The target was a bacterioferritin from Halobacteroidaceae, with the sequence MQKKEIIKKLNWFYTLEHNQVDLYTTQSKNTDNLYIKKTFARISLIEQKHVNIVADKIKELGGTPTLLGNVIGSLSGRITGKLTGKTDMINLLKLNIKLEEKAMQDYKKFISSVENNEDLSELLWSNLIDEDLHKAWFYSKIDELESF

The starting design was a 93-residue minibinder, with the sequence DDNEIIEILELIAKFIKNNDKVLKVLLSYLDALEKNDDEDEIQEALNDLVEALLDGGFNSLAGIALMIYYFILEDFDEETIEAIRKFKKKYKK

Predicted structure:
Amino acid sequence: MQKKEIIKKLNWFYTLEHNQVDLYTTQSKNTDNLYIKKTFARISLIEQKHVNIVADKIKELGGTPTLLGNVIGSLSGRITGKLTGKTDMINLLKLNIKLEEKAMQDYKKFISSVENNEDLSELLWSNLIDEDLHKAWFYSKIDELESF
Amino acid sequence: DDNEIIEILELIAKFIKNNDKVLKVLLSYLDALEKNDDEDEIQEALNDLVEALLDGGFNSLAGIALMIYYFILEDFDEETIEAIRKFKKKYKK
Repeated sequence: MQKKEIIKKLNWFYTLEHNQVDLYTTQSKNTDNLYIKKTFARISLIEQKHVNIVADKIKELGGTPTLLGNVIGSLSGRITGKLTGKTDMINLLKLNIKLEEKAMQDYKKFISSVENNEDLSELLWSNLIDEDLHKAWFYSKIDELESF
Repeated sequence: DDNEIIEILELIAKFIKNNDKVLKVLLSYLDALEKNDDEDEIQEALNDLVEALLDGGFNSLAGIALMIYYFILEDFDEETIEAIRKFKKKYKK
């Protein structure tokens, strides 16, 4: 994969990770259950690390971190509603799982195309595994909520 | 890939199914995606959906709608368009 193509793909992930930060920050602010609220906030901080790591790699390669198709700057400034009820939380966690699975699939595709670039591959693997751990927590929380 | 998008859309529909205004805006956005004529028109329709979700108090769904858009940009194909058509048929009024 050529350097220009790598930068274009990294800007895609830069955009994805930015949206994940905003998503999980918004979910944290809209959640009253303290443990779930703090977990969403923690996941958002981890996604912010992904943003920073991807941005730094883009700069190292001579590119400029650029948000692609930036339709919404920040959802966190527009918080008006709260998640209430167990069924709404279960459905939200299911949505989060689907989003994490898609992100992981896209990371796997990118990793397979840059296997000879060890530093980039290690960065992408680290981000992928974090998404998998987030997904595992969402599954575990759904199981807990459905049990009681 | 198009199965993942439809599963996400089905879950969103469960949240908003009793809000006819938001559902109508969602279906209009899917119309713009199906046409696939102009990226600016698709982004404007997405902005309308996000605003409708925020006005309806569906803040977390607005973020998910944005993420669906970026996933579609990565993998837009005829199978995705057909999945969108099937979804619209199910929820049309």

The site spanned target helices bearing Trp12, Leu16, Leu23, Leu95 and Leu99, an adjoining loop, and several lysines. The binder's fourth helix lay across this surface, supported by its first and third helices. All structures and effects described here came from computation, and none was measured experimentally.

The first step combined arginine in place of binder Leu11, leucine in place of Glu51 and phenylalanine in place of Tyr70. Predicted binding was far worse than that of the starting sequence, which remained the working design. Originally, Leu11 had rested against target Lys94 and Leu95, Glu51 had paired with target Arg78, and Tyr70 had hydrogen-bonded to the backbone of target Leu68. The variant could not be placed reliably on the target, and no single mutation could be blamed.

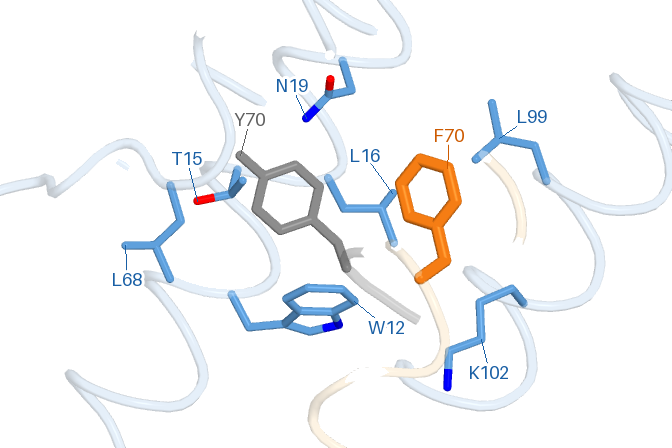
Phenylalanine in place of Tyr70 near target Trp12 and Leu68, with the old side chain gray, the new one orange and target residues blue. These views use one predicted model apiece and draw its polar contacts as dashes; only those that persist from model to model count as bonds in the text.

When introduced together, isoleucine in place of Gly63, glutamine in place of Leu66 and tryptophan in place of Phe71 improved predicted binding. Where glycine had only grazed the surface, Ile63 lay against target Asn19, Asp22, Leu23, Thr26 and Leu75. Gln66 added hydrogen bonds to target Asn19 and the Ile72 backbone, while Trp71 kept the phenylalanine's packing and hydrogen-bonded to target Asp106. Fuller packing and new polar partners plausibly both helped, although their shares could not be separated. All three mutations entered the working design.

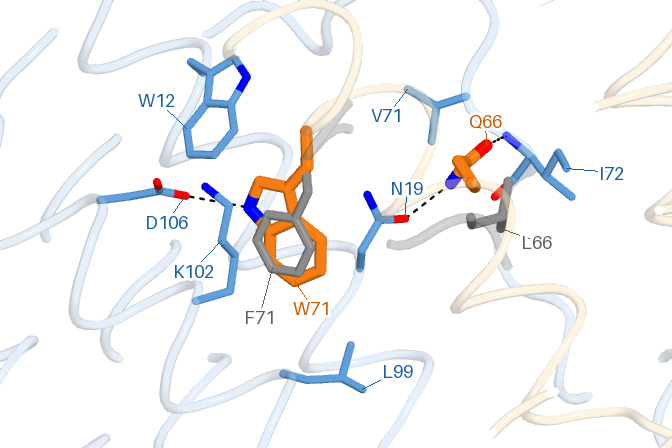
Tryptophan in place of Phe71 and glutamine in place of Leu66, with target Trp12, Asn19, Ile72 and Asp106.

The variant with tryptophan in place of Phe15 showed parity in predicted affinity and was set aside. The larger ring stayed on target Asn91 and Leu92, exchanging target Asp88 for Leu83 and Leu95. Either aromatic side chain apparently covered this patch adequately.

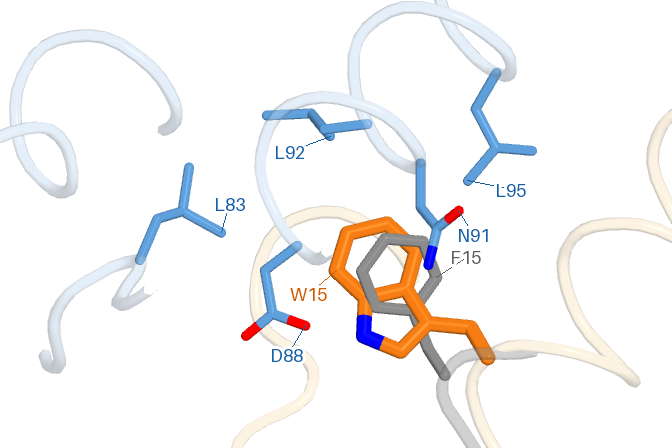
Tryptophan in place of Phe15, with target Leu83, Asp88, Asn91, Leu92 and Leu95.

With valine in place of Ile63, computed binding was on par with that of the working design. Valine still met target Asp22, Leu23 and Leu75 but no longer reached target Asn19 or Thr26, suggesting that the extra reach was dispensable. Isoleucine was retained.

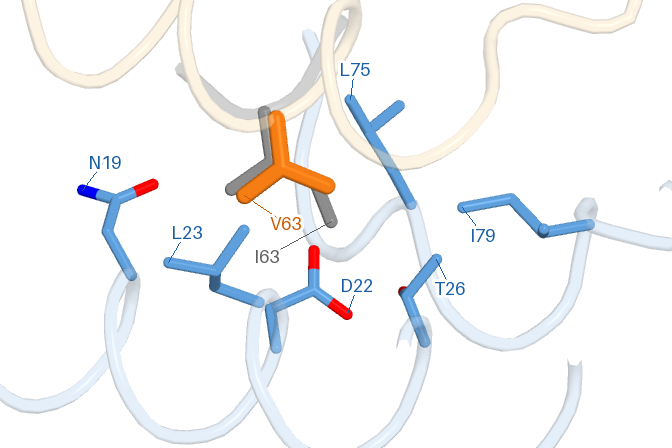
Valine in place of Ile63, with target Asp22, Leu23 and Leu75.

Serine in place of Lys14 had no appreciable effect on predicted binding and was not adopted. Both side chains merely brushed target Asn91, so there was probably little to gain or lose.

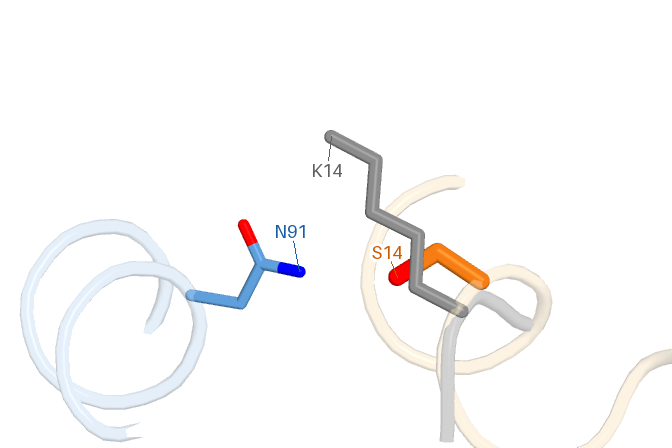
Serine in place of Lys14, beside target Asn91.

The next step put serine in place of both Ile12 and Ile63, and aspartate in place of Glu74. Predicted affinity held level, and the working design stood. Binder position 12 remained at the fringe of target Leu95, while Ser63 kept only target Leu23. Asp74 lost the salt bridge to target Lys9 and lay near the like charge of target Asp106. These seemingly unfavorable changes did not explain the even result.

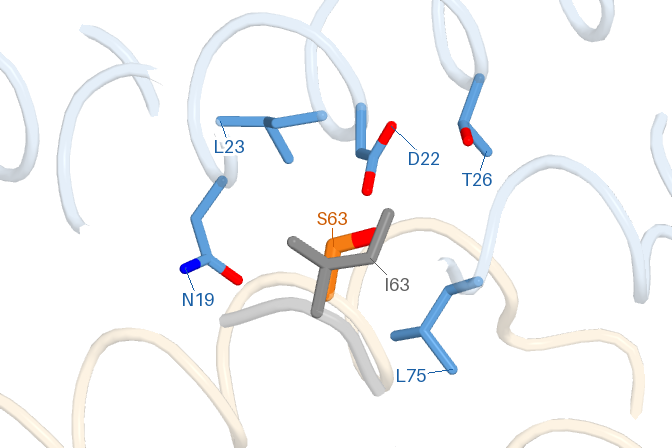
Serine in place of Ile63, with target Asn19, Leu23 and Thr26.

Modelled binding with histidine in place of Glu7 matched that of the working design, which kept glutamate. The salt bridge to target Lys98 gave way to packing against the same lysine. Ion pairs at a protein surface compete with water, which may explain why this one was replaceable.

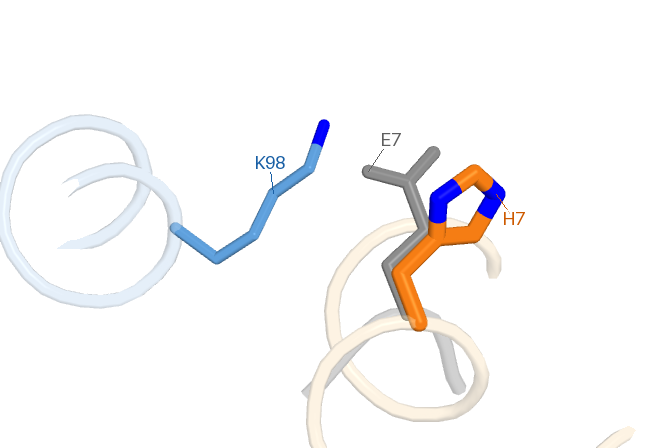
Histidine in place of Glu7, beside target Lys98.

Introduced jointly, tyrosine in place of Phe15, tryptophan in place of Val50 and arginine in place of Tyr70 left predicted binding essentially unchanged. Tyr15 lost target Leu92, whereas Trp50 gained target Leu75. Arg70 left target Leu68 and Gly69 and hydrogen-bonded to target Asn19, while binder Gln66 lost its own bond to that residue. Gains and losses may have cancelled, and none of the mutations was kept.

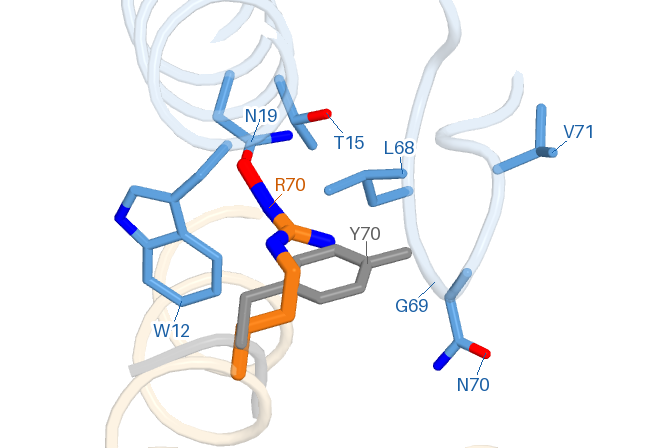
Arginine in place of Tyr70, with target Thr15, Asn19 and Leu68.

A variant carrying leucine in place of Gln43, tryptophan in place of Gln66 and leucine in place of Glu74 lost predicted affinity and was discarded. Leu43 gave up a hydrogen bond to the backbone of target Asn70. Trp66 lay on target Leu75 without the bonds to target Asn19 and Ile72, and Leu74 traded the salt bridge with target Lys9 for contact with target Trp12. Nonpolar contact apparently failed to repay the combined loss of polar interactions.

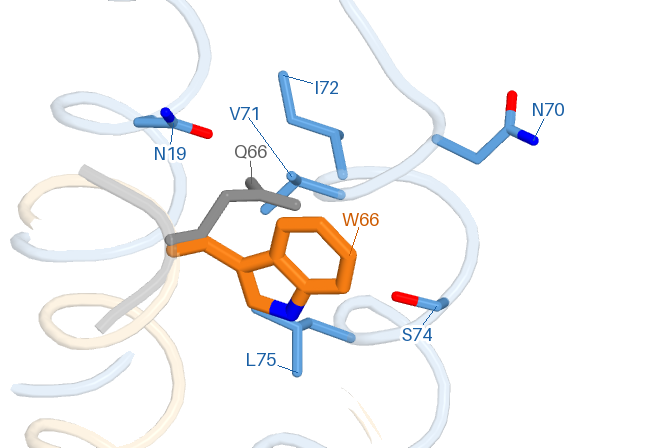
Tryptophan in place of Gln66, with target Asn19, Ile72 and Leu75.

With threonine in place of Glu7, binding was predicted to be comparable to that of the working design, so glutamate stayed. Like histidine, threonine leaned on target Lys98, reinforcing the inference that this position did not require a negative charge.

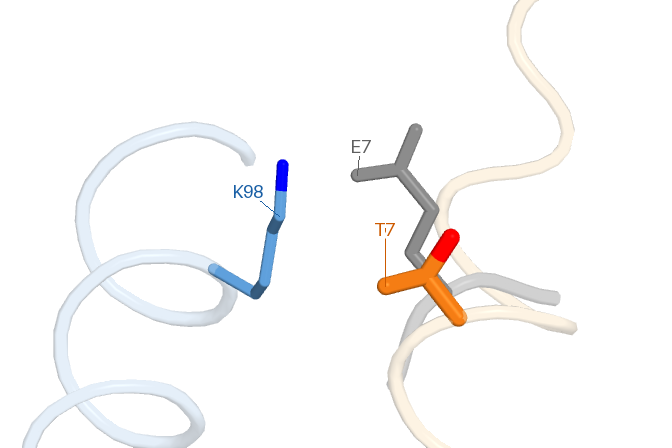
Threonine in place of Glu7, beside target Lys98.

Leucine in place of Tyr70 greatly improved predicted binding and was carried forward. Tyrosine had touched target Thr15 and extended to target Leu68 and Gly69, making a hydrogen bond to the backbone there. Leucine instead settled against target Trp12, Thr15 and Leu16, and its own backbone hydrogen-bonded to that tryptophan. The compact, branched side chain probably fitted this helical surface more closely, outweighing the lost bond.

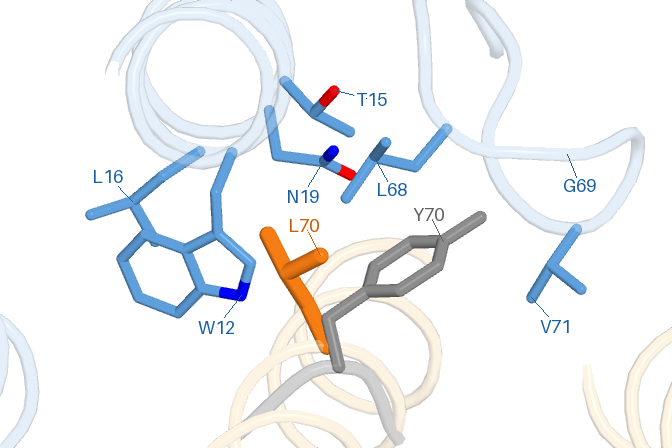
Leucine in place of Tyr70, with target Trp12, Thr15, Leu16 and Leu68.

Glutamine in place of Glu74 gave about equal predicted affinity and was not retained. It stayed against target Trp12 but lost the hydrogen bond to it and the salt bridge to target Lys9. A new hydrogen bond to target Asp106, a natural partner for an amide, may have compensated.

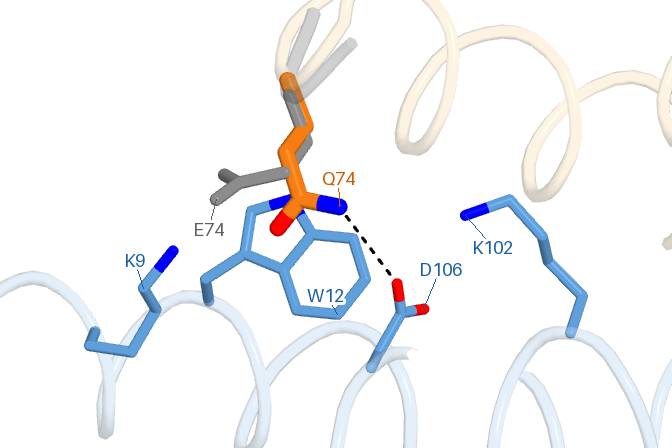
Glutamine in place of Glu74, with target Lys9, Trp12 and Asp106.

Computed binding with tryptophan in place of Glu4 was better than that of the working design, and the mutation was adopted. Glutamate had hydrogen-bonded to target Gln105, whereas tryptophan lay against target Lys102. A lysine's long hydrocarbon stem and positive tip both suit an indole ring, which could account for the gain.

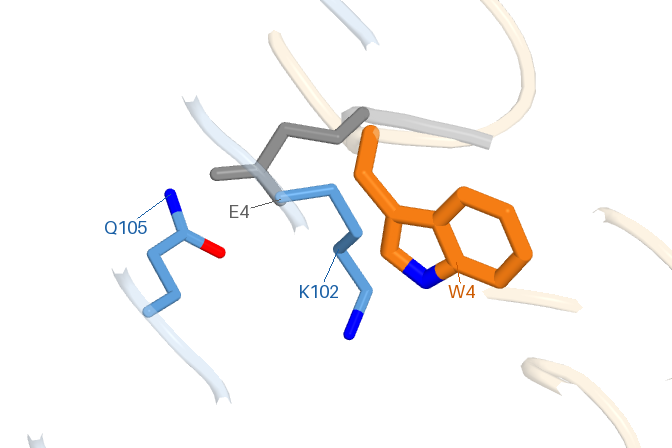
Tryptophan in place of Glu4, with target Lys102 and Gln105.

Phenylalanine in place of Ser60 made little difference to predicted binding, and serine remained. Serine had scarcely reached target Leu23, Thr26 and Gln27, while the ring engaged target Leu83 and Leu92. Binder Ile63 meanwhile lost target Thr26, perhaps offsetting the added packing.

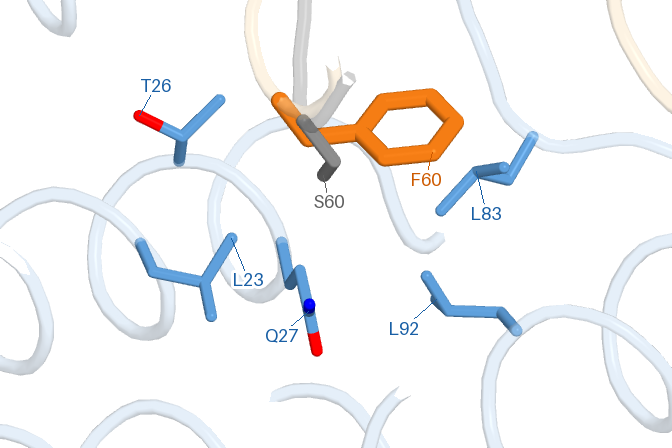
Phenylalanine in place of Ser60, with target Thr26, Leu83 and Leu92.

The variant with leucine in place of Phe58 was level in predicted affinity and was not pursued. Neither residue at this binder loop position made lasting contact with the target, the likely reason for the indifference.

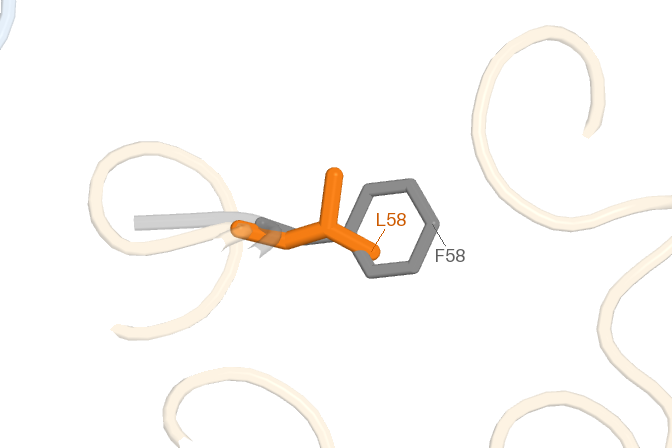
Leucine in place of Phe58, with no target residue near enough to be drawn.

With aspartate in place of Trp4, proline in place of Asn59 and phenylalanine in place of Ser60, predicted binding was far worse than that of the working design, which was left intact. Asp4 still touched target Lys102 and bonded to target Gln105, but offered no ring. Asn59 had contacted target Ile79 and Thr80, hydrogen-bonding to the latter's backbone; proline, which cannot donate such a bond, met target Thr26 instead. Phe60 again reached target Leu83 and Leu92. Since it had been neutral alone, the loss probably arose from the other mutations or from the combination.

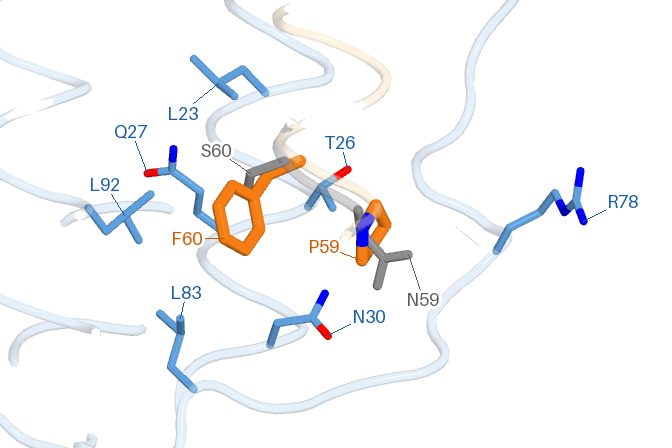
Proline in place of Asn59 and phenylalanine in place of Ser60, with target Thr26, Gln27, Leu83 and Leu92.

The best design overall carried Trp4, Ile63, Gln66, Leu70 and Trp71. Its interface was modelled with confidence, and its predicted binding far exceeded that of the start. Its sequence was DDNWIIEILELIAKFIKNNDKVLKVLLSYLDALEKNDDEDEIQEALNDLVEALLDGGFNSLAIIAQMIYLWILEDFDEETIEAIRKFKKKYKK

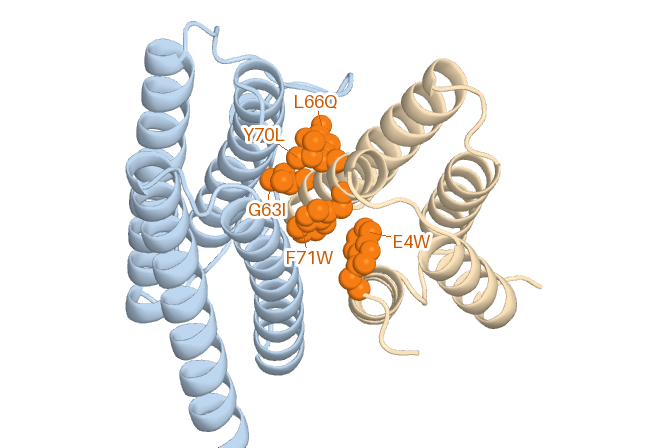
The final complex, with the target pale blue, the binder pale orange and side chains that differ from the start as orange spheres.

The predictions favored an interface built on the binder's fourth helix. The clearest preferences were for a compact aliphatic residue at position 70, against target Trp12, Thr15 and Leu16, and, on the first helix, a large aromatic at position 4, against target Lys102. Ile63 over target Leu23, Gln66 bonded to target Asn19 and Trp71 reaching target Asp106 were favored as a group, although position 63 tolerated smaller residues. Nonpolar binder residues at positions 8, 11, 15 and 64 covered target Leu92, Leu95 and Leu99, while the charges at binder positions 7, 14 and 74 were individually replaceable.

The changes to avoid were seen only in combination: nonpolar residues at binder positions 43, 66 and 74; Asp4 with Pro59 and Phe60; and Arg11 with Leu51 and Phe70. On the whole, the predictions favored close nonpolar fit along the target's helices, with polar partners preserved around it.